Side-chain edits in a minibinder against a Pedobacter protein

A proline set within a helix marked the binding site, with a partly hydrophobic surface to one side and the edge of a beta sheet to the other. It belonged to our target, the Activator of Hsp90 ATPase homologue 1/2-like C-terminal domain-containing protein from Pedobacter.

Target sequence: MKIIQKTVLINATTRSVWDTLTTPSLIQQWIHDTPVEIQTDWKVGSSLIMSGDLHGILFSNSGKILAFERNVKLSYSFLSSLSNLPDIVESHCILEFSLVPEDHKTRLNLTISNFPDQVIRKHLELYWGPTLELIRKKSRKF

Starting minibinder, 72 residues: SAEERLAKRQKGLKEFRAELLAEVDANGGKDTPLYRFLMGEYEMIKIQIERLKKDNAEDPDDDGEDTSTTTD

Modelled complex:
């Protein structure tokens, strides 16, 4: 079983990092370079749908909120509408963000698991590296 | 350094694109939903890396600490 693990140390509080991860207007600043519609009520078990137009390609990523522990842990599953995979549990990736206070900073950890194939794994590796750096920069306070 | 990390990400992204194109060609076509999706994602990631380069140039003291692991 393959797991992606990434961590960044952010010069910001867990509250600031949490807001960056969960406030739709802030998510828009790091998730994509084009507008993304986010549909969820942030309740465990409820759907999370992200959709938009990525450089001429319409997409809809669907999943469920798996954990929503304010300032501590956010987890959700997702499957892209463009993946050509069946909409079953085995096709969904699982993302988990954990926030750990470290002195006056926050260590943000991301774990991604349950990859349906190697192409999706490699894509997520390439996407989340720079994206976590963007999240770090958007969360900082000066 | 932040510059070295971004250069490594750009190299990895270019390698992924080359691998994807080779795989699509080996399967006889480029115009599939998977191909179009991955090329759109390639463009988005490329733009994010360019944004980070600009941000780093405007704040050179912000080197950040970024560790990444992938378990095979």
């Amino acid at each position: 079983m393959k797991i992606i693990q990434k961590t960044v140390l952010i010069n910001a509080t867990t509250r600031s990092v949490w807001d960056t991860l969960t406030t739709p207007s802030l998510i828009q600043q790091w998730i994509h370079d084009t507008p993304v519609e986010i549909q969820t009520d942030w309740k465990v078990g409820s759907s999370l749908i992200m959709s938009g137009d990525l450089h001429g390609i319409l997409f809809s990523n669907s999943g469920k909120i798996l954990a929503f522990e304010r300032n501590v842990k956010l987890s959700y599953s997702f499957l892209s509408s463009l993946s050509n995979l069946p909409d079953i549990v085995e096709s969904h990736c699982i993302l988990e963000f954990s926030l750990v206070p470290e002195d006056h900073k926050t260590r943000l950890n991301l774990t991604i698991s349950n990859f349906p194939d190697q192409v999706i794994r490699k894509h997520l590796e390439l996407y989340w590296g720079p994206t976590l750096e963007l999240i770090r920069k958007k969360s900082r306070k000066f | 350094s932040a510059e070295e990390r971004l250069a490594k990400r750009q190299k990895g992204l270019k390698e992924f694109r080359a691998e994807l194109l080779a795989e699509v060609d080996a399967n006889g076509g480029k115009d599939t939903p998977l191909y179009r999706f991955l090329m759109g994602e390639y463009e988005m990631i490329k733009i994010q890396i360019e944004r980070l380069k600009k941000d780093n140039a405007e704040d050179p003291d912000d080197d950040g600490e970024d560790t990444s692991t992938t378990t095979d």

Every structure and outcome here was computed, and none was confirmed by experiment.

The binder laid two helices across that proline, the target's Pro130, and its neighbours. An acidic binder loop met the target's Arg136, Lys137 and Arg140, and a short strand paired with the target's Ile3, Gln5 and Thr7. Each variant was made from, and compared with, the best design so far, which I will call the template.

With G40W+I49D, the binder's engagement with the target was predicted to be impaired. The binder's Trp40 reached the target's Leu54, Ile57, Phe59 and Leu82, a patch that glycine had only skimmed, while Asp49 gave up most of isoleucine's contact with the target's Pro130. A charge beside that nonpolar ring may have been costly, but the edits were not separated.

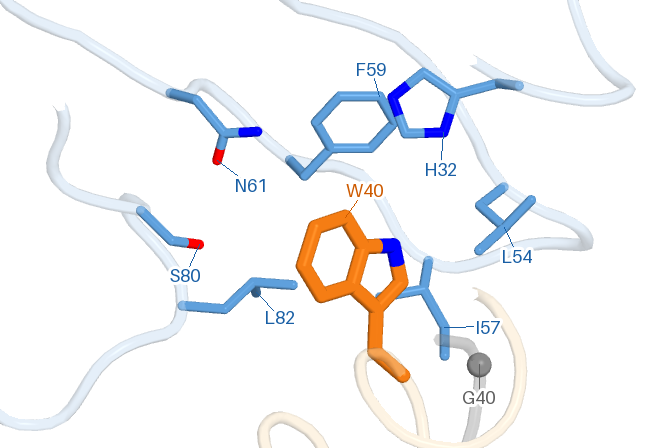
G40W is shown near the target's Leu54, Ile57, Phe59 and Leu82, with the old side chain gray, the new one orange and target residues blue. Each close-up shows one of several predicted models, with close polar atoms joined by dashes; the text follows the consensus of the predictions, so the two can differ.

The binder bearing E19R+I49S underperformed the template in the predictions. Reversing the charge of its Glu19 removed a salt bridge to the target's Lys122, and the small Ser49 hardly reached the target's Pro130. Either loss could have contributed.

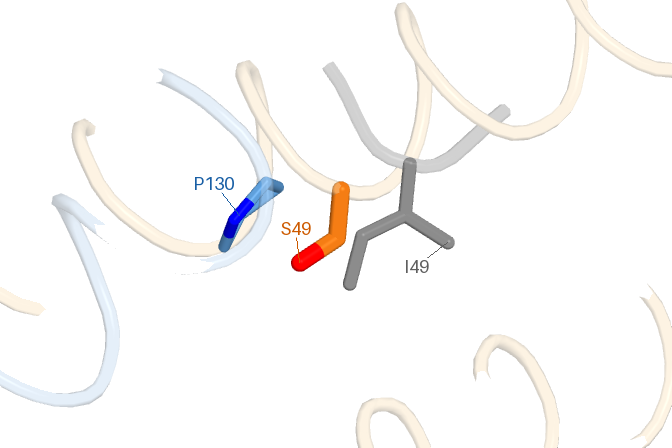
I49S is shown beside the target's Pro130.

The R5Y+L52I variant's affinity was estimated to be lower than the template's. Binder position 5 traded a salt bridge with the target's Glu133 for a hydrogen bond to the backbone of its Gly129. The binder's Ile52 still met the target's Pro130, Glu133 and Leu134 but lost Lys137, perhaps because isoleucine branches closer to the backbone.

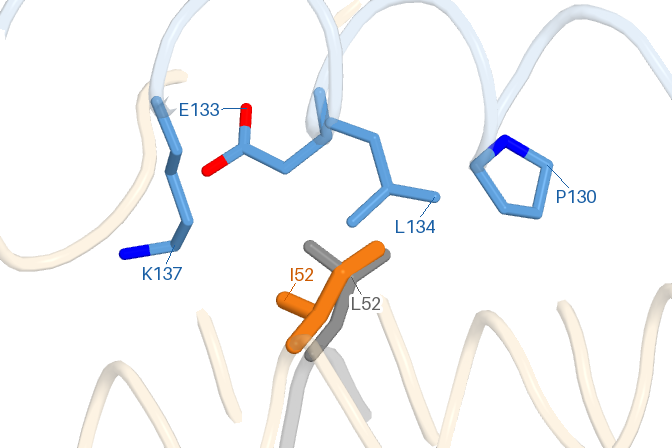
L52I is shown with the target's Pro130, Glu133, Leu134 and Lys137.

The modelled interaction between the target and the L13F+L52F variant suffered greatly. The binder's Phe13, like the leucine before it, only grazed the target's Leu126. Its Phe52 stayed against the target's Pro130 and Glu133 but left Leu134 and Lys137.

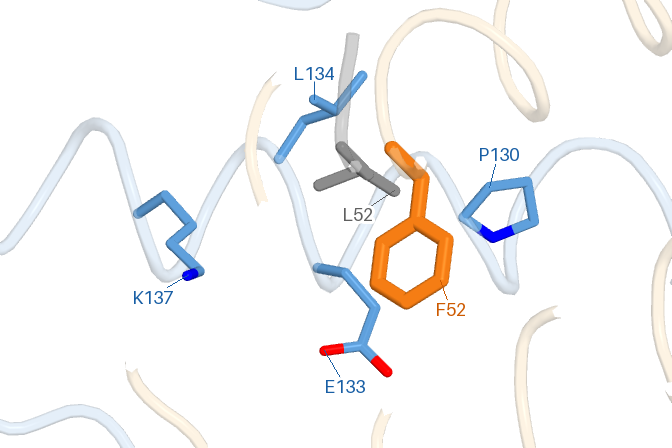
L52F is shown among the target's Pro130, Glu133, Leu134 and Lys137.

With E19A, engagement was predicted to be preserved. The salt bridge to the target's Lys122 vanished, so it appeared dispensable. That pointed to the serine, or the added positive charge, as the trouble in E19R+I49S.

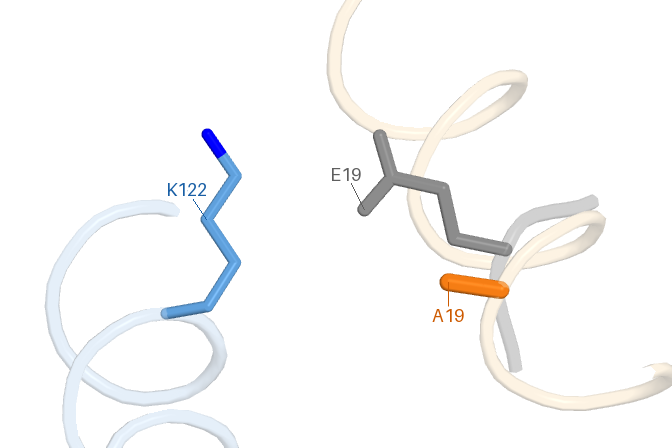
E19A is shown beside the target's Lys122.

The binder bearing L52F alone was computed to perform like the template. Of leucine's target partners, the ring kept only Glu133, while the binder's Arg9 gained a hydrogen bond to the backbone of the target's Gly129. The large drop with L13F+L52F therefore probably came from Phe13 or from the combination.

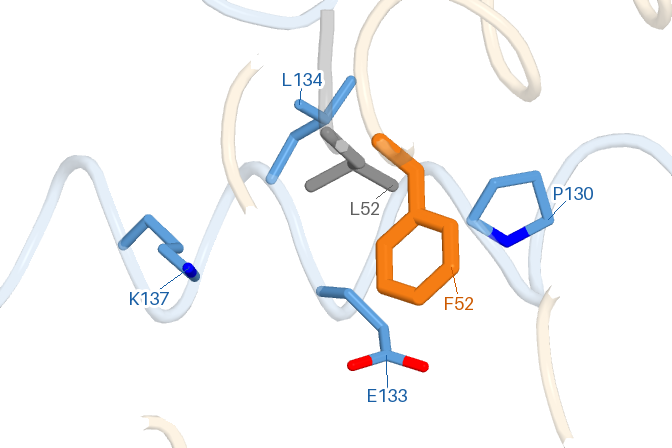
L52F is shown with the target's Pro130, Glu133, Leu134 and Lys137.

The R5H+L34M variant's estimated affinity was close to the template's. Neither new side chain held a steady contact, although the binder's Leu34 had only brushed the target's Leu82 anyway. The salt bridges from binder positions 5 and 9 to the target's Glu133 both disappeared, suggesting that they contributed little.

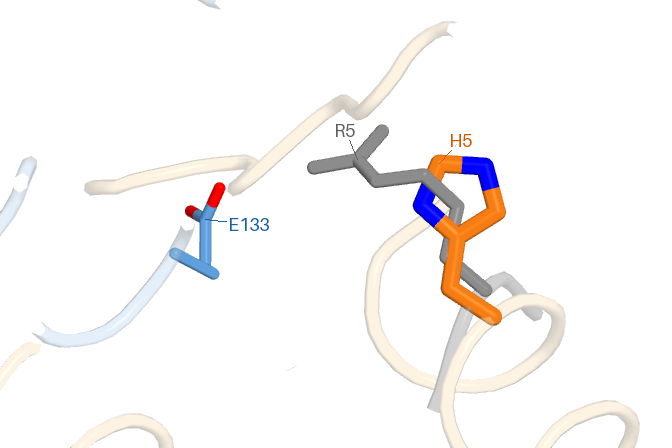
R5H is shown beside the target's Glu133.

For L13P+F16W, the predicted interaction suffered badly. The binder's Pro13 made no lasting contact, and its Trp16 kept the target's Lys122 and Leu126 but lost His123. Proline lacks the backbone hydrogen that a helix uses for bonding, so it may have distorted the binder's first helix, where Arg5 and Arg9 also lost contacts.

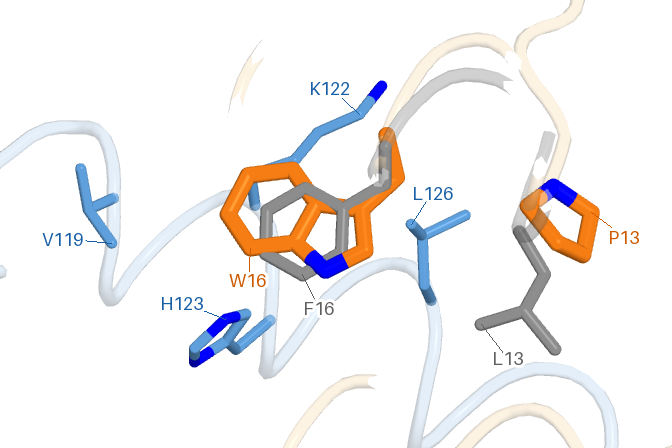
L13P+F16W is shown with the target's Val119, Lys122, His123 and Leu126.

With I47K+L52Y, engagement was expected to weaken. Binder position 47 lost its contact with the target's Asp33, Tyr52 retained only the target's Glu133, and the whole binder shifted. Since phenylalanine had been tolerated at 52, the lysine or the tyrosine's hydroxyl seemed a likelier cause than ring size.

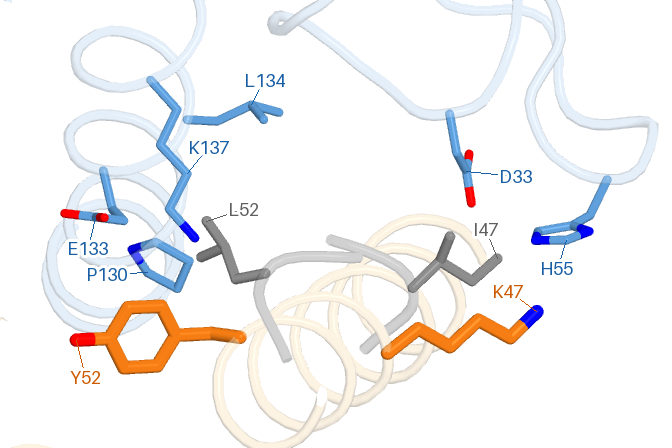
I47K+L52Y is shown with the target's Asp33, Pro130, Glu133, Leu134 and Lys137.

The binder bearing T67S matched the template in the predictions. This strand position bonded to the target's Thr7 backbone to backbone, which serine did just as threonine had.

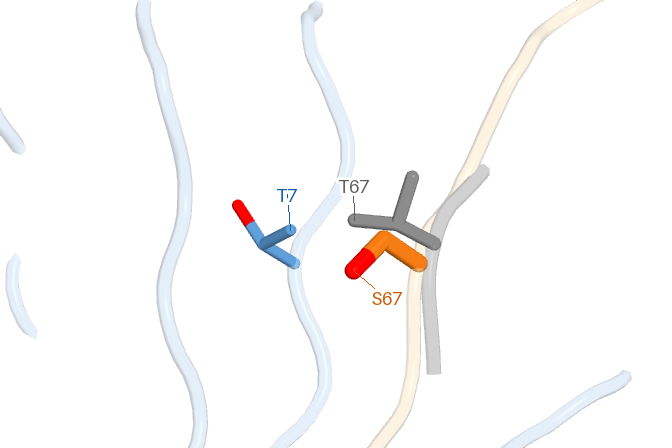
T67S is shown beside the target's Thr7.

The R9S variant's affinity was estimated to fall below the template's. The binder's Arg9 had lain across the target's Gly129 and Pro130 and paired with its Glu133, whereas serine scarcely reached the surface. Some hydrogen bonds along the binder's strand also went. Because the salt bridge had been lost harmlessly before, arginine's long reach and packing probably mattered more than its charge.

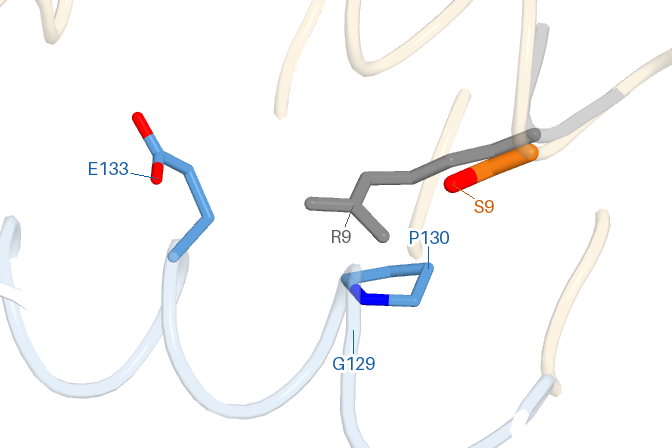
R9S is shown with the target's Gly129, Pro130 and Glu133.

The modelled interaction between the target and the I45M variant was essentially unaffected. Methionine, flexible and similarly nonpolar, rested on the target's Leu126 and Tyr127 as isoleucine had.

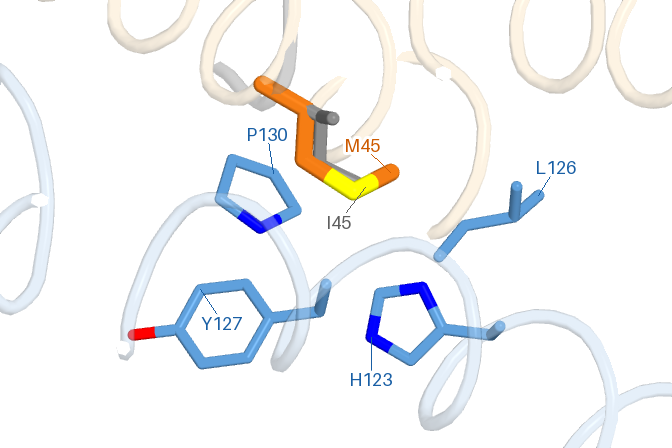
I45M is shown with the target's His123, Leu126, Tyr127 and Pro130.

With F37W, predicted engagement was preserved. The binder's Phe37 had leaned on the target's Leu82. Tryptophan kept that contact, hydrogen-bonded to the same residue's backbone and reached the target's Ser83, Val119 and Ile120. The contacts did not explain why this broader footprint brought no gain.

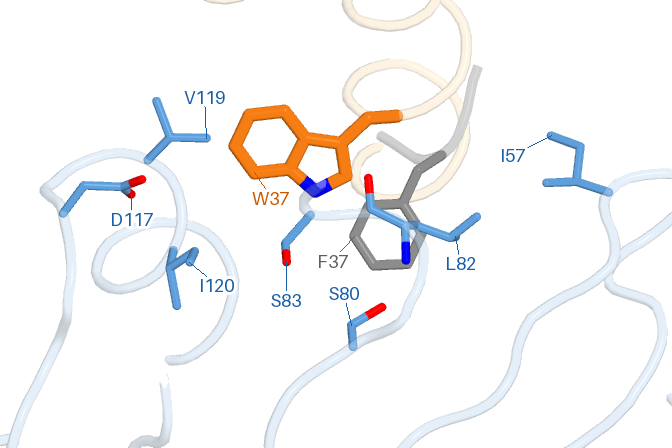
F37W is shown with the target's Leu82, Ser83, Val119 and Ile120.

The binder bearing L52R was predicted to underperform the template by a wide margin. It could not be placed reliably on the target, so its contacts were unknown. Plausibly, a positive charge fitted poorly where leucine had sat, against the target's nonpolar Pro130 and Leu134 and beside its positive Lys137.

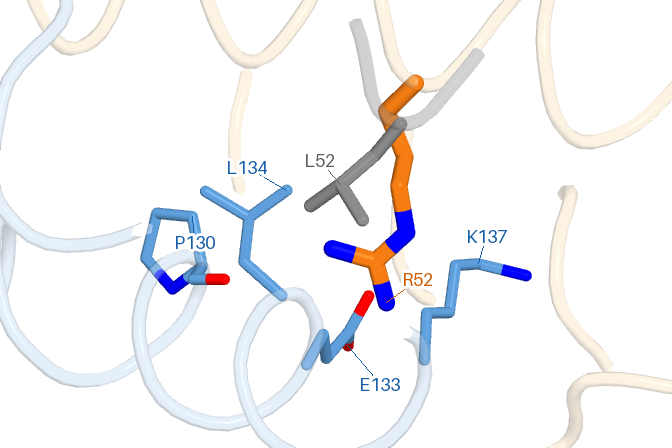
L52R, laid onto the earlier design's pose, is shown with the target's Pro130, Glu133, Leu134 and Lys137.

The R5V variant's affinity was estimated to be near the template's. Valine gave up the salt bridge to the target's Glu133 and found no steady partner, again suggesting that the binder's Arg5 was optional.

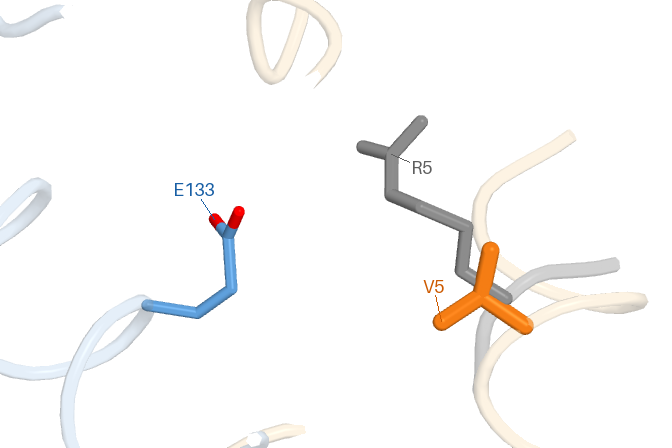
R5V is shown beside the target's Glu133.

The predicted interaction between the target and the D66F variant benefited. In the binder's strand, Asp66 had touched the target's Val8 while sitting near the like charge of its Glu133. Phenylalanine packed against the target's Val8, Glu133 and Arg136, probably both relieving repulsion and burying more surface. This variant replaced the starting design as the template.

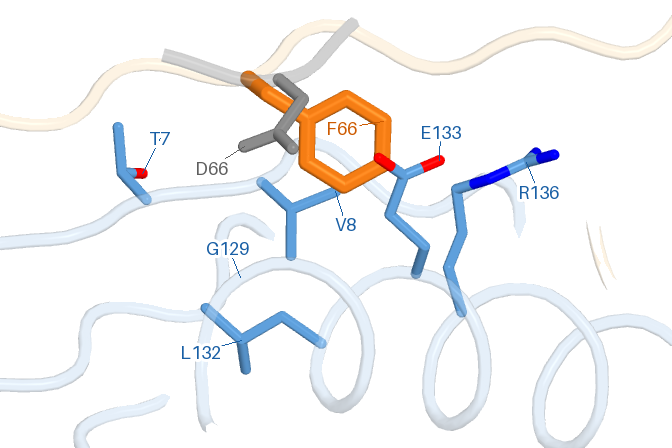
D66F is shown with the target's Val8, Gly129, Leu132, Glu133 and Arg136.

With I45F added to that template, engagement was predicted to be severely impaired. The ring kept the target's Leu126 and Tyr127 and added its His123, so lost contacts were no explanation. Given that methionine had been tolerated, a rigid, bulky ring may have been too much for this space.

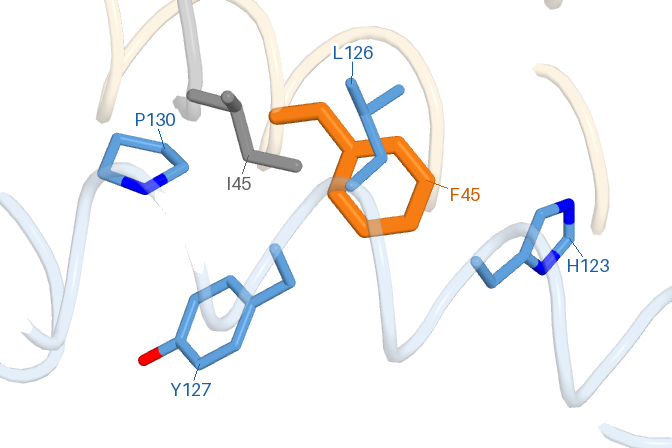
I45F is shown with the target's His123, Leu126, Tyr127 and Pro130.

The binder bearing F37N+D55A outperformed the template in the predictions. In this template, the binder's Phe37 had touched the target's Leu54, Ile57, Phe59 and Leu82. Asparagine kept only Leu82 but added a hydrogen bond to the target's Asn84. The binder's Ala55 touched the target's Lys137 as aspartate had. The new bond may have helped, or alanine's preference for helices, but neither edit was tested alone. Both were carried forward.

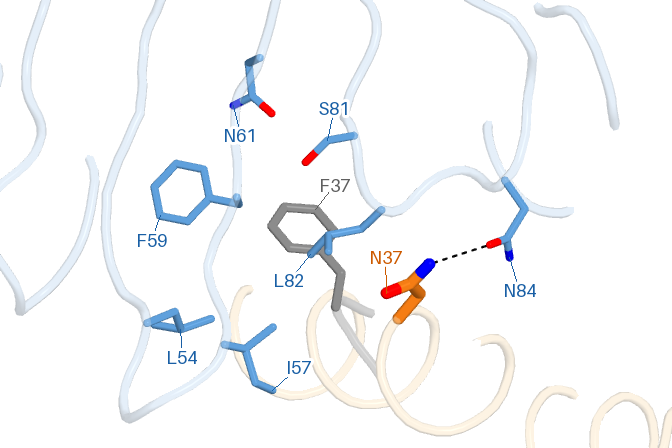
F37N is shown with the target's Leu54, Ile57, Phe59, Leu82 and Asn84.

The best design overall thus carried F37N+D55A+D66F. It ranked far above the start, and its interface was predicted with confidence.

Final sequence: SAEERLAKRQKGLKEFRAELLAEVDANGGKDTPLYRNLMGEYEMIKIQIERLKKANAEDPDDDGEFTSTTTD

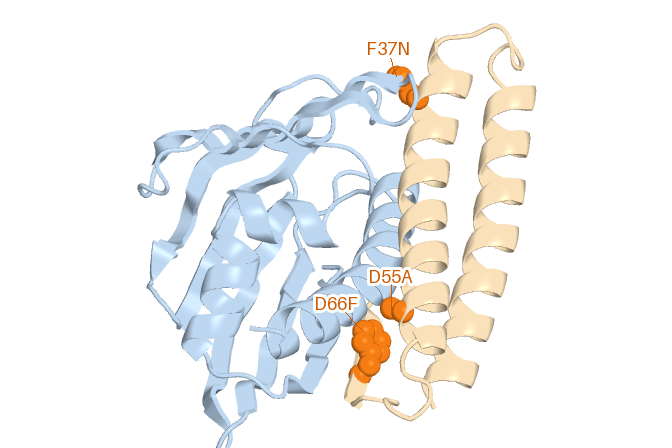
The whole final complex is shown with the target pale blue, the binder pale orange and the side chains that differ from the start as orange spheres.

So what did this target want from a binder? The predictions favored a nonpolar helical face, with the binder's Ile45, Ile49 and Leu52 covering the target's Leu126, Tyr127, Pro130 and Leu134. Position 45 accepted isoleucine or methionine, and position 52 leucine or phenylalanine. On the binder's first helix, they favored a long side chain at 9, and Phe16 stayed against the target's Lys122, His123 and Leu126, while the salt bridges from Arg5 and Glu19 were expendable.

They also favored a binder strand paired through its backbone, with an aromatic ring in place of an acid at 66, and asparagine at 37 together with alanine at 55. They argued against phenylalanine at 45, arginine at 52 and serine at 9. Less certainly, because those edits came in pairs, they also argued against polar residues at 49 and proline or phenylalanine at 13.